# Tuning a helical minibinder against a tRNA 2'-O-methylase

The surface covered by this binder was mostly helical. One target helix offered a pair of aspartates, a leucine and some threonines, then led into a short polar loop. Beside it, the helix near the end of the chain added a hydrophobic patch. The target was a tRNA 2'-O-methylase from the bacterial candidate phyla, possibly a single domain of it, and the binder was a 67-residue miniprotein.

Target sequence: MKNIKFVKNTIKKECEDLGNVEDWFYRDHLLTVEKFAKELLRKLPAADEEILMLSVWLHDIQRVRGIKGDHAAAGAEEASRFLAELGYDKKIITAVKENIESHRCNSDDKMPSTIEGKILASADAMSHFVNDFYLDIATTSGKSTKQFKKWALEKIDRDYNKKIFFDFAKKMVEKQHDIILRFLEL

Starting binder: MSDESRKVLVDNAQELIEVMDSLGFPPEVDRLRRVIENASRTSEEEIREEFKKALRAYFEYLEREAS

Backbone model:
């Protein structure tokens, strides 16, 4: 068994050491995505826990390592390379690569097709509603309130309506979604 | 950071102050207003921190109203 804890700790250390991500965003984001992924896994026991957790901890590897290019595609390639270096089975590597490649749900032909991919996309989107994600972007991005609201309306629609694949998962963050949306529409 | 970045932050904070004043948020509004009135003597980071505190208070108000 390749150690999921080793992968998690490697990414955590790289967040701390490489300087490519901010403290609040990555530390809070990854931990919150992991929390939701585990909660969804409890309700969806058909999902493969190893594939899911590897996908969770590696889905932002492109940002962690400062790699240029399309976030999802470049991240999927880097995750595949990293797992290959660790000696993971090709079927696991392929599954994780596909999950990361599709997790942003920003193109019709790049949508998740597996239960693990759907859980990853859902957990990623759910994390944005319950941590400081929107507050931090509003205060640190350099956007005017108008620019922020325009960006955030597009982001919240994709997060809530396209990336969360399970009605029970939508319910888990519905109140926070509604609060943020109310602010954006004022 | 640039003068443009600071100006955007100050403008955003002023808009929030106007909304929160109408809703009766004296402590957070008063602190943010004081920081904005002294913006030239206040670091961008401190302005951002007070803005975030005020914005969080506003989100908490919206949450209470939804209950």
């Amino acid at each position: 068994m390749k150690n999921i804890k080793f992968v998690k700790n490697t990414i955590k250390k790289e967040c701390e050491d490489l300087g490519n991500v901010e403290d609040w965003f990555y530390r809070d984001h990854l931990l919150t995505v992991e929390k939701f992924a585990k909660e969804l896994l409890r309700k969806l026991p058909a999902a493969d826990e190893e594939i899911l957790m590897l996908s969770v901890w590696l889905h932002d590897i492109q940002r962690v390592r400062g790699i240029k290019g399309d976030h999802a595609a470049a991240g999927a390639e880097e995750a595949s390379r990293f797992l290959a270096e660790l000696g993971y089975d090709k079927k696991i590597i392929t599954a994780v690569k596909e999950n990361i490649e599709s997790h942003r749900c920003n193109s019709d032909d790049k949508m998740p097709s597996t239960i693990e991919g759907k859980i990853l996309a859902s957990a990623d989107a759910m994390s944005h509603f319950v941590n400081d994600f929107y507050l931090d972007i509003a205060t640190t991005s350099g956007k005017s309130t108008k620019q922020f609201k325009k960006w955030a309306l597009e982001k919240i629609d994709r997060d809530y309506n396209k990336k969360i694949f399970f009605d029970f998962a939508k319910k888990m963050v519905e109140k926070q979604h509604d609060i943020i949306l109310r602010f954006l529409e004022l | 950071m640039s003068d443009e970045s600071r100006k955007v932050l100050v403008d955003n904070a002023q808009e929030l102050i106007e909304v929160m004043d109408s809703l009766g948020f004296p402590p957070e509004v008063d602190r943010l207003r004081r920081v904005i009135e002294n913006a030239s003597r206040t670091s961008e980071e401190e302005i951002r921190e007070e803005f975030k505190k005020a914005l969080r208070a506003y989100f908490e108000y919206l949450e209470r109203e939804a209950s």

At the start, the binder's first helix met the target around Lys143, Ser144 and Thr145. Its third helix ran from the target's Thr139 and Thr140, past Asp132, Leu135 and Asp136, to Ile179, Phe183 and Leu186.

All structures and effects described here came from computation, and none was measured in an experiment. A script chose the mutations, and each variant was compared with the working design, meaning the best one so far.

## 1. R48H

The first variant carried R48H, and the predicted call was reduced binding. In the binder's third helix, Arg48 had rested against the target's Thr139 and Thr140 and hydrogen bonded to the backbone of Thr139. Histidine still touched both and bonded to Thr139, but no longer to its backbone. The shorter ring probably could not match arginine's reach, so Arg48 stayed.

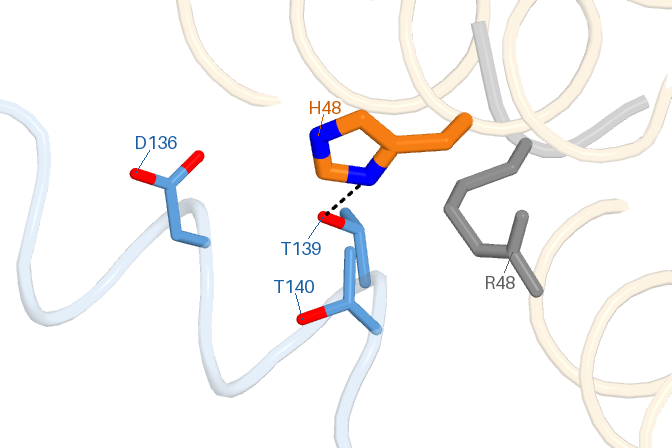
R48H beside target Asp136, Thr139 and Thr140, with the old side chain in gray, the new one in orange and target residues in blue. These views use one predicted model apiece and draw its polar contacts as dashes; only those that persist from model to model count as bonds in the text.

## 2. N12E

Swapping in N12E left a much weaker predicted binder. Asn12, in the first helix, had hydrogen bonded to the target backbone at Lys143 and Thr145, and to the Thr145 side chain, while leaning on Ser144. With glutamate, no reliable bound arrangement emerged. An asparagine amide both donates and accepts hydrogen bonds, whereas the longer, charged glutamate normally only accepts, which likely spoiled the fit. The mutation was dropped.

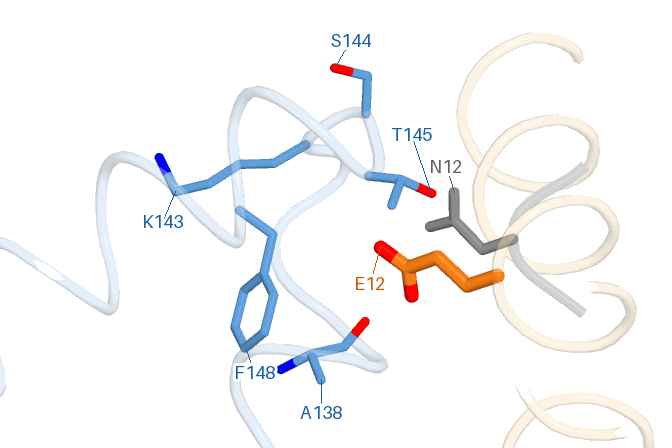
N12E with target Lys143, Ser144 and Thr145.

## 3. L55R and E63Y

With L55R and E63Y applied together, predicted binding was sharply reduced. Both sites lay in the third helix, Leu55 against the target's Leu135 and Phe183, and Glu63 against Ile179. The variant could not be placed on the target with confidence. Forcing a charge between hydrophobic side chains was a plausible cause, but the pairing left each mutation's share unknown. Neither was kept.

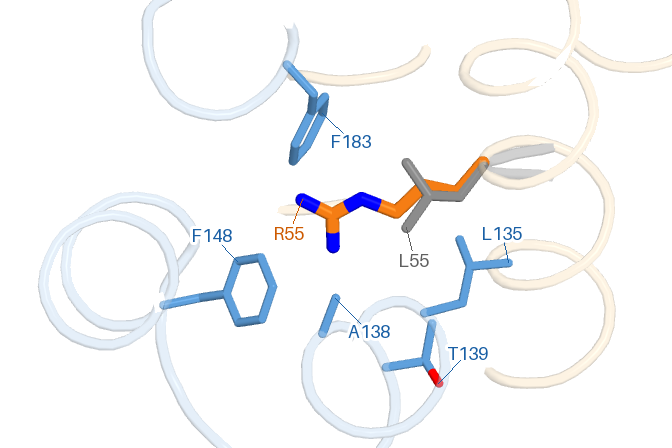
L55R, with the variant overlaid on the earlier design's pose, near target Leu135, Thr139 and Phe183.

## 4. R56F

Carrying R56F, the modelled complex appeared far less stable than the working design's. Arg56, in the third helix, had formed a salt bridge with the target's Asp132 and also lain against Leu135. Phenylalanine might suit a leucine neighbor, but it offers an aspartate no opposite charge, and that probably explained why the variant had no dependable binding position. Arg56 was retained.

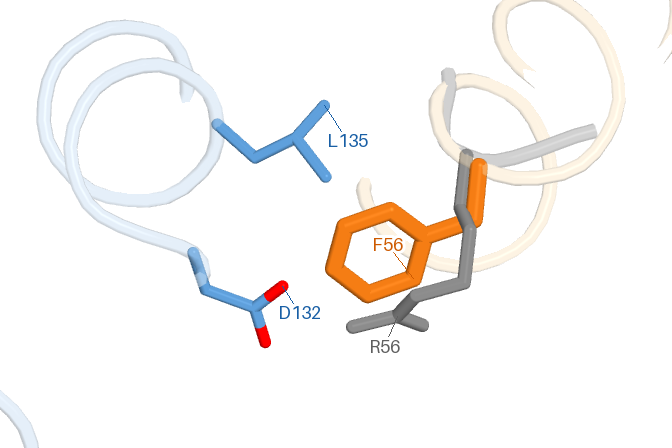
R56F, with the variant overlaid on the earlier design's pose, beside target Asp132 and Leu135.

## 5. Y58F

Next came Y58F, predicted to do essentially nothing to binding. Tyr58 in the third helix had touched the target's Phe183 and Leu186, and phenylalanine did the same. The tyrosine hydroxyl apparently added little against these nonpolar partners. With no clear gain, the working design kept Tyr58.

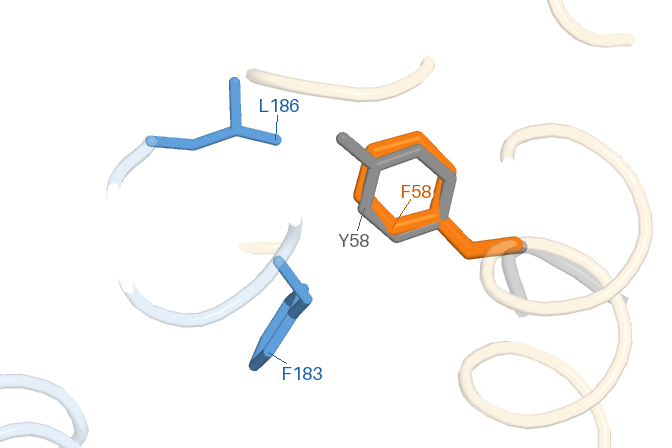
Y58F next to target Phe183 and Leu186.

## 6. E63A

Introducing E63A gave an about equally good binder in the prediction. Near the end of the third helix, alanine reached the target's Ile179 just as glutamate had. The binder's Lys52 also picked up contact with target Leu135, and its Leu62 with Arg182, to no net benefit. The acidic group seemed dispensable, but the mutation was not adopted.

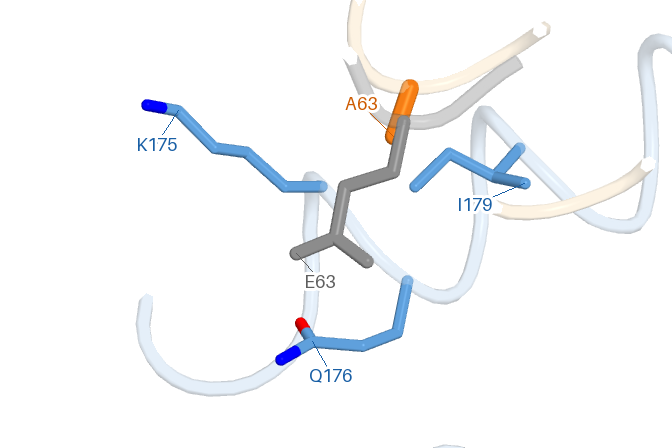
E63A near target Lys175, Gln176 and Ile179.

## 7. S2E

With S2E in place, predicted binding was maintained. Position 2 sat in the loop at the very start of the binder, where neither serine nor glutamate had lasting contact with the target. The added charge presumably had no partner to attract or repel, and the working design stood.

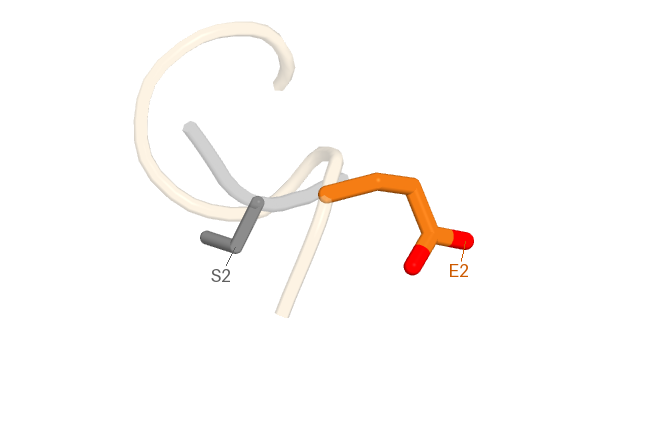
S2E, with no target residue close enough to be drawn.

## 8. L9F

The complex carrying L9F appeared much less stable in the model. Leu9, in the first helix, had only grazed the target's Thr139, yet phenylalanine left the binding arrangement uncertain. So faint a contact did not explain so large a loss. The ring may have crowded the interface or disturbed the binder's own helices. Leu9 stayed.

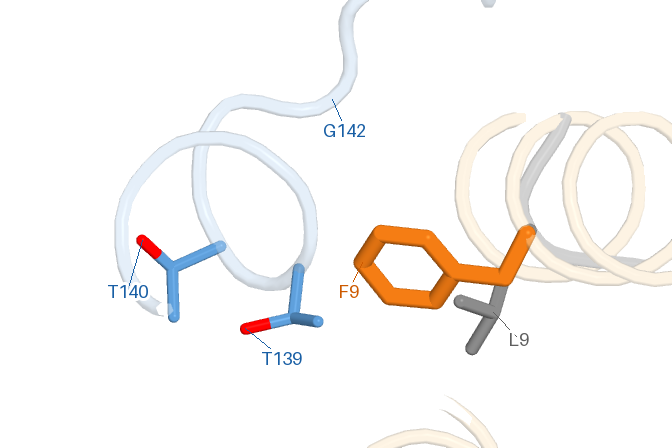
L9F near target Thr139, Thr140 and Gly142.

## 9. E63K

For E63K, the predicted call was no real change in binding. Lysine took over glutamate's contact with the target's Ile179, and the binder's Leu62 again settled against Arg182. Acidic, small and basic side chains had now fared alike at position 63, suggesting that charge mattered little there. The mutation was not carried forward.

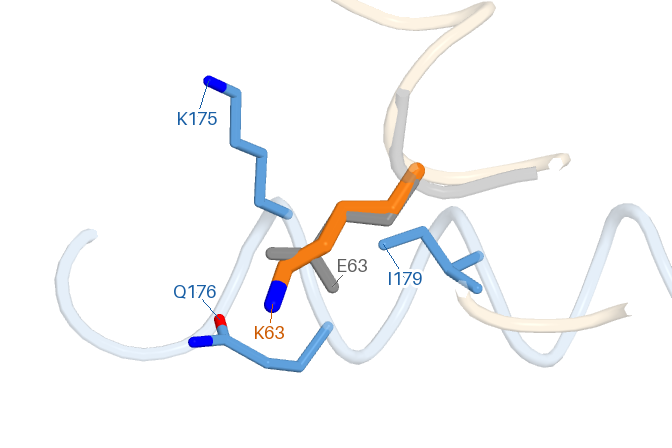
E63K near target Lys175, Gln176 and Ile179.

## 10. F59N

Substituting F59N produced a far weaker predicted binder. Phe59, in the third helix, had nestled among the target's Leu135, Ile180 and Phe183. The asparagine variant gave no trustworthy model of the complex. A polar amide probably paid for shedding water in this greasy spot without finding hydrogen bonds in return. It was set aside.

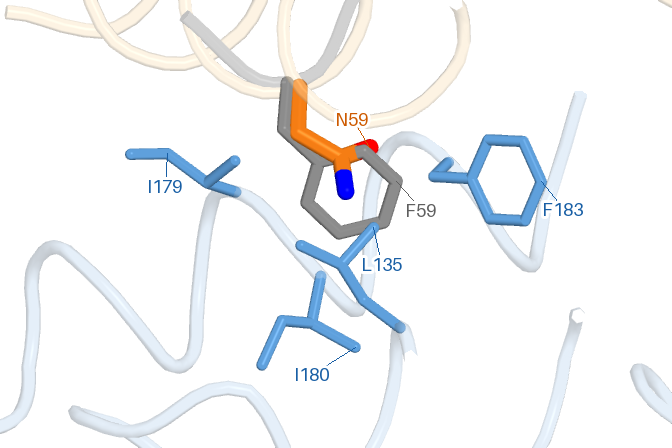
F59N, with the variant overlaid on the earlier design's pose, among target Leu135, Ile179, Ile180 and Phe183.

## 11. L55M

Under L55M, binding was expected to hold about steady. Methionine preserved leucine's contacts with the target's Leu135 and Phe183 and extended to Ala138. Elsewhere, the binder's Val19 met target Leu186, while its Leu62 traded a backbone hydrogen bond to Arg182 for side-chain contact. A flexible hydrophobic residue apparently served as well as leucine, but no better, so Leu55 remained.

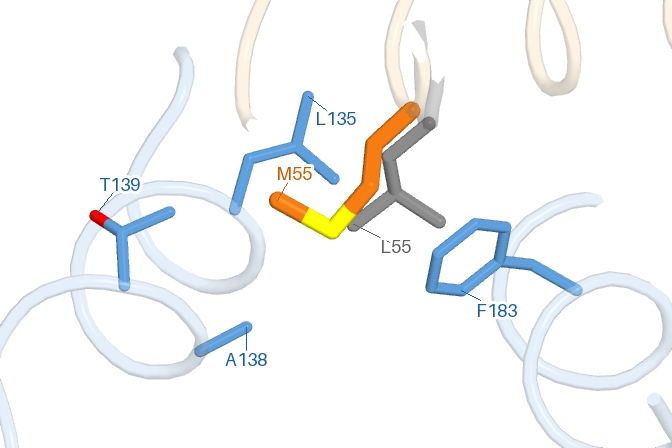
L55M among target Leu135, Ala138, Thr139 and Phe183.

## 12. F51H

Carrying F51H, the modelled complex appeared more stable than the working design's. Position 51, in the third helix, lay against the target's Thr139 with either ring. Farther away, the binder's Leu16 and Val19 came against target Leu186, and its Leu62 touched Arg182 while giving up the backbone hydrogen bond to it.

A smaller, more polar ring may have suited the threonine and let the binder settle differently. Similar shifts had accompanied L55M without benefit, though, so the contacts did not fully explain the gain. This variant became the working design.

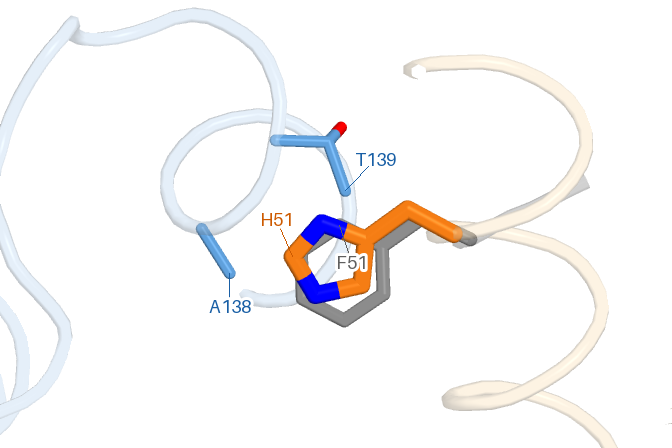
F51H beside target Ala138 and Thr139.

## 13. L62F

The next variant, L62F, was predicted to reduce binding heavily. Leu62, late in the third helix, had sat against the target's Arg182 and Phe183. Phenylalanine kept Arg182 and reached Ile179 but lost Phe183. The binder's Leu16 also left target Leu186, its Ala66 moved from Ile179 to Lys175, and its Glu15 came to rest on Thr145. The larger ring seemed to nudge the binder off part of the hydrophobic patch, and Leu62 was kept.

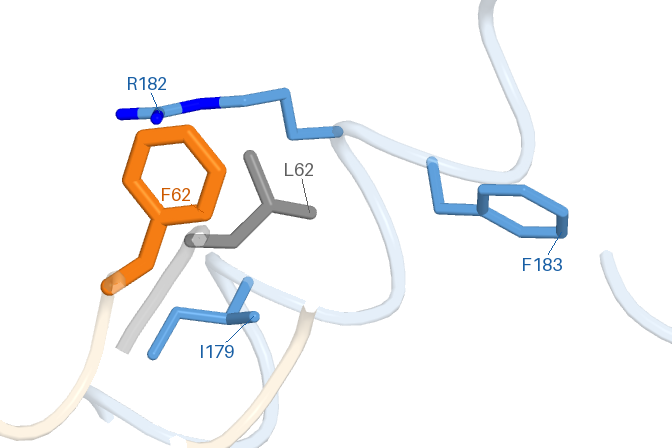
L62F with target Ile179, Arg182 and Phe183.

## 14. D21A and F59V

Swapping in D21A and F59V together left a stronger predicted binder. Position 21, in the first helix, had no sustained target contact before or after. In the working design, Phe59 had touched the target's Ile179, Ile180 and Phe183, whereas valine touched Leu135 and Phe183. The binder's Ala66 lost contact with Ile179.

Unlike asparagine, valine kept the site nonpolar, which suggested that hydrophobic character mattered more than an aromatic ring. Alanine may also have steadied the first helix. Neither mutation was tested alone, so the credit could not be divided, and both entered the working design.

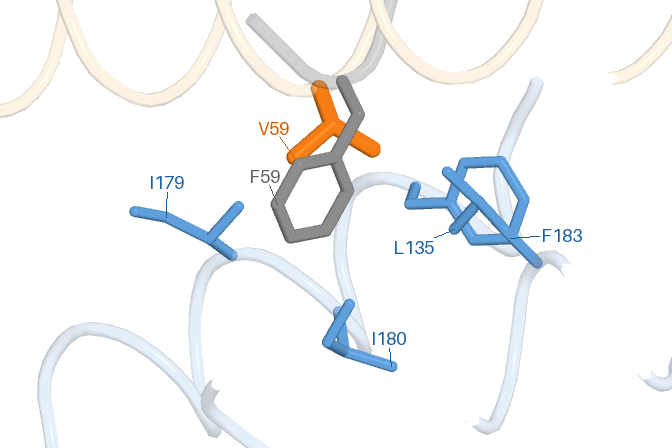
F59V among target Leu135, Ile179, Ile180 and Phe183.

## 15. A13I

With A13I applied, predicted binding was enhanced. Neither alanine nor isoleucine at this first-helix position made persistent contact with the target, so the contacts offered no explanation. The larger side chain may have filled space within the binder and supported neighboring Asn12, though that was only a guess. The working design took on Ile13.

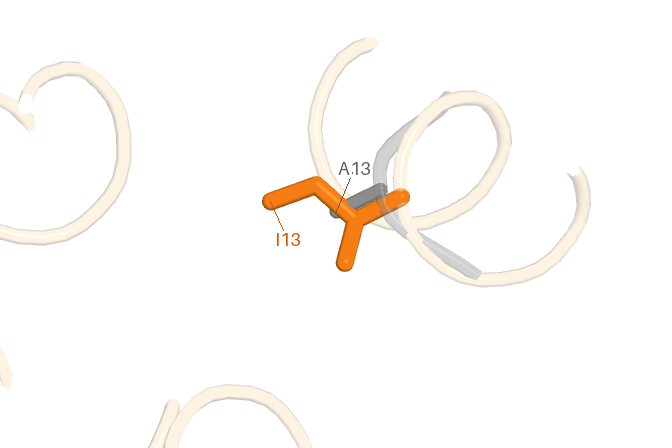
A13I, with no target residue near enough to be shown.

## 16. Y58L

Carrying Y58L, the complex appeared about as stable in the model as the working design's. Leucine matched tyrosine's contacts with the target's Phe183 and Leu186. The binder's Leu62 gained contact with Leu186 as its Leu16 lost it, and its Arg56 slipped away from target Leu135. Together with Y58F, this suggested that position 58 could use either an aromatic or an aliphatic surface. Tyr58 stayed.

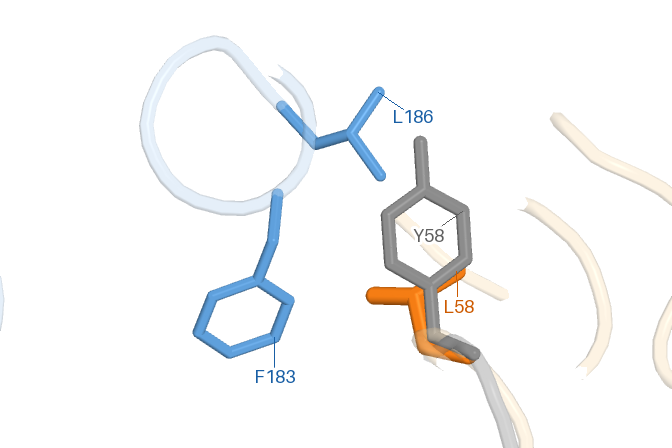
Y58L next to target Phe183 and Leu186.

## The resulting design

The best design overall came from variant 15 and combined A13I, D21A, F51H and F59V. Its predicted binding was far better than the starting design's, and its interface was modelled with confidence.

Final binder: MSDESRKVLVDNIQELIEVMASLGFPPEVDRLRRVIENASRTSEEEIREEHKKALRAYVEYLEREAS

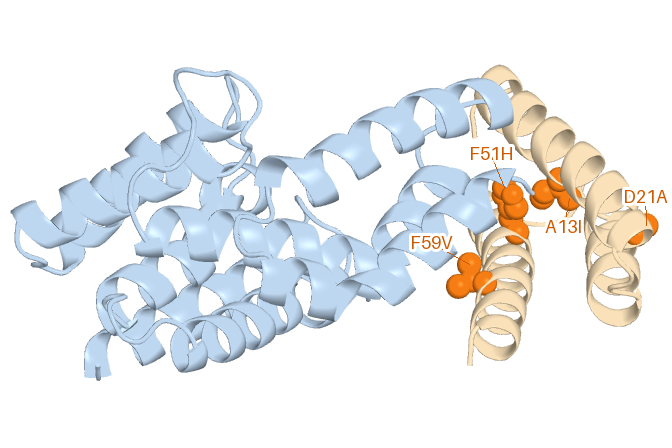
The whole final complex, with the target in pale blue, the binder in pale orange and the side chains that differ from the start as orange spheres.

## What this target wants from a binder

The predictions favored precise polar contacts around a hydrophobic center. On the binder, that meant the amide of Asn12 for the target's Lys143 and Thr145, the long reach of Arg48 for the Thr139 backbone, and the positive charge of Arg56 for Asp132. The binder's Glu15 also bonded to Thr145, and its Lys52 paired with Asp132 and Asp136, although neither was varied.

Against the target's Leu135, Phe183 and Leu186, the models favored nonpolar binder side chains: leucine or methionine at 55, tyrosine, phenylalanine or leucine at 58, and leucine at 62, with Leu16 and Val19 alongside. Valine served at 59 in company with Ala21. Histidine was preferred to phenylalanine at 51, and isoleucine to alanine at 13, while position 2 accepted glutamate and position 63 alanine or lysine.

The predictions argued against glutamate at 12, histidine at 48, asparagine at 59, the pairing of Arg55 with Tyr63, and phenylalanine at 9, 56 or 62.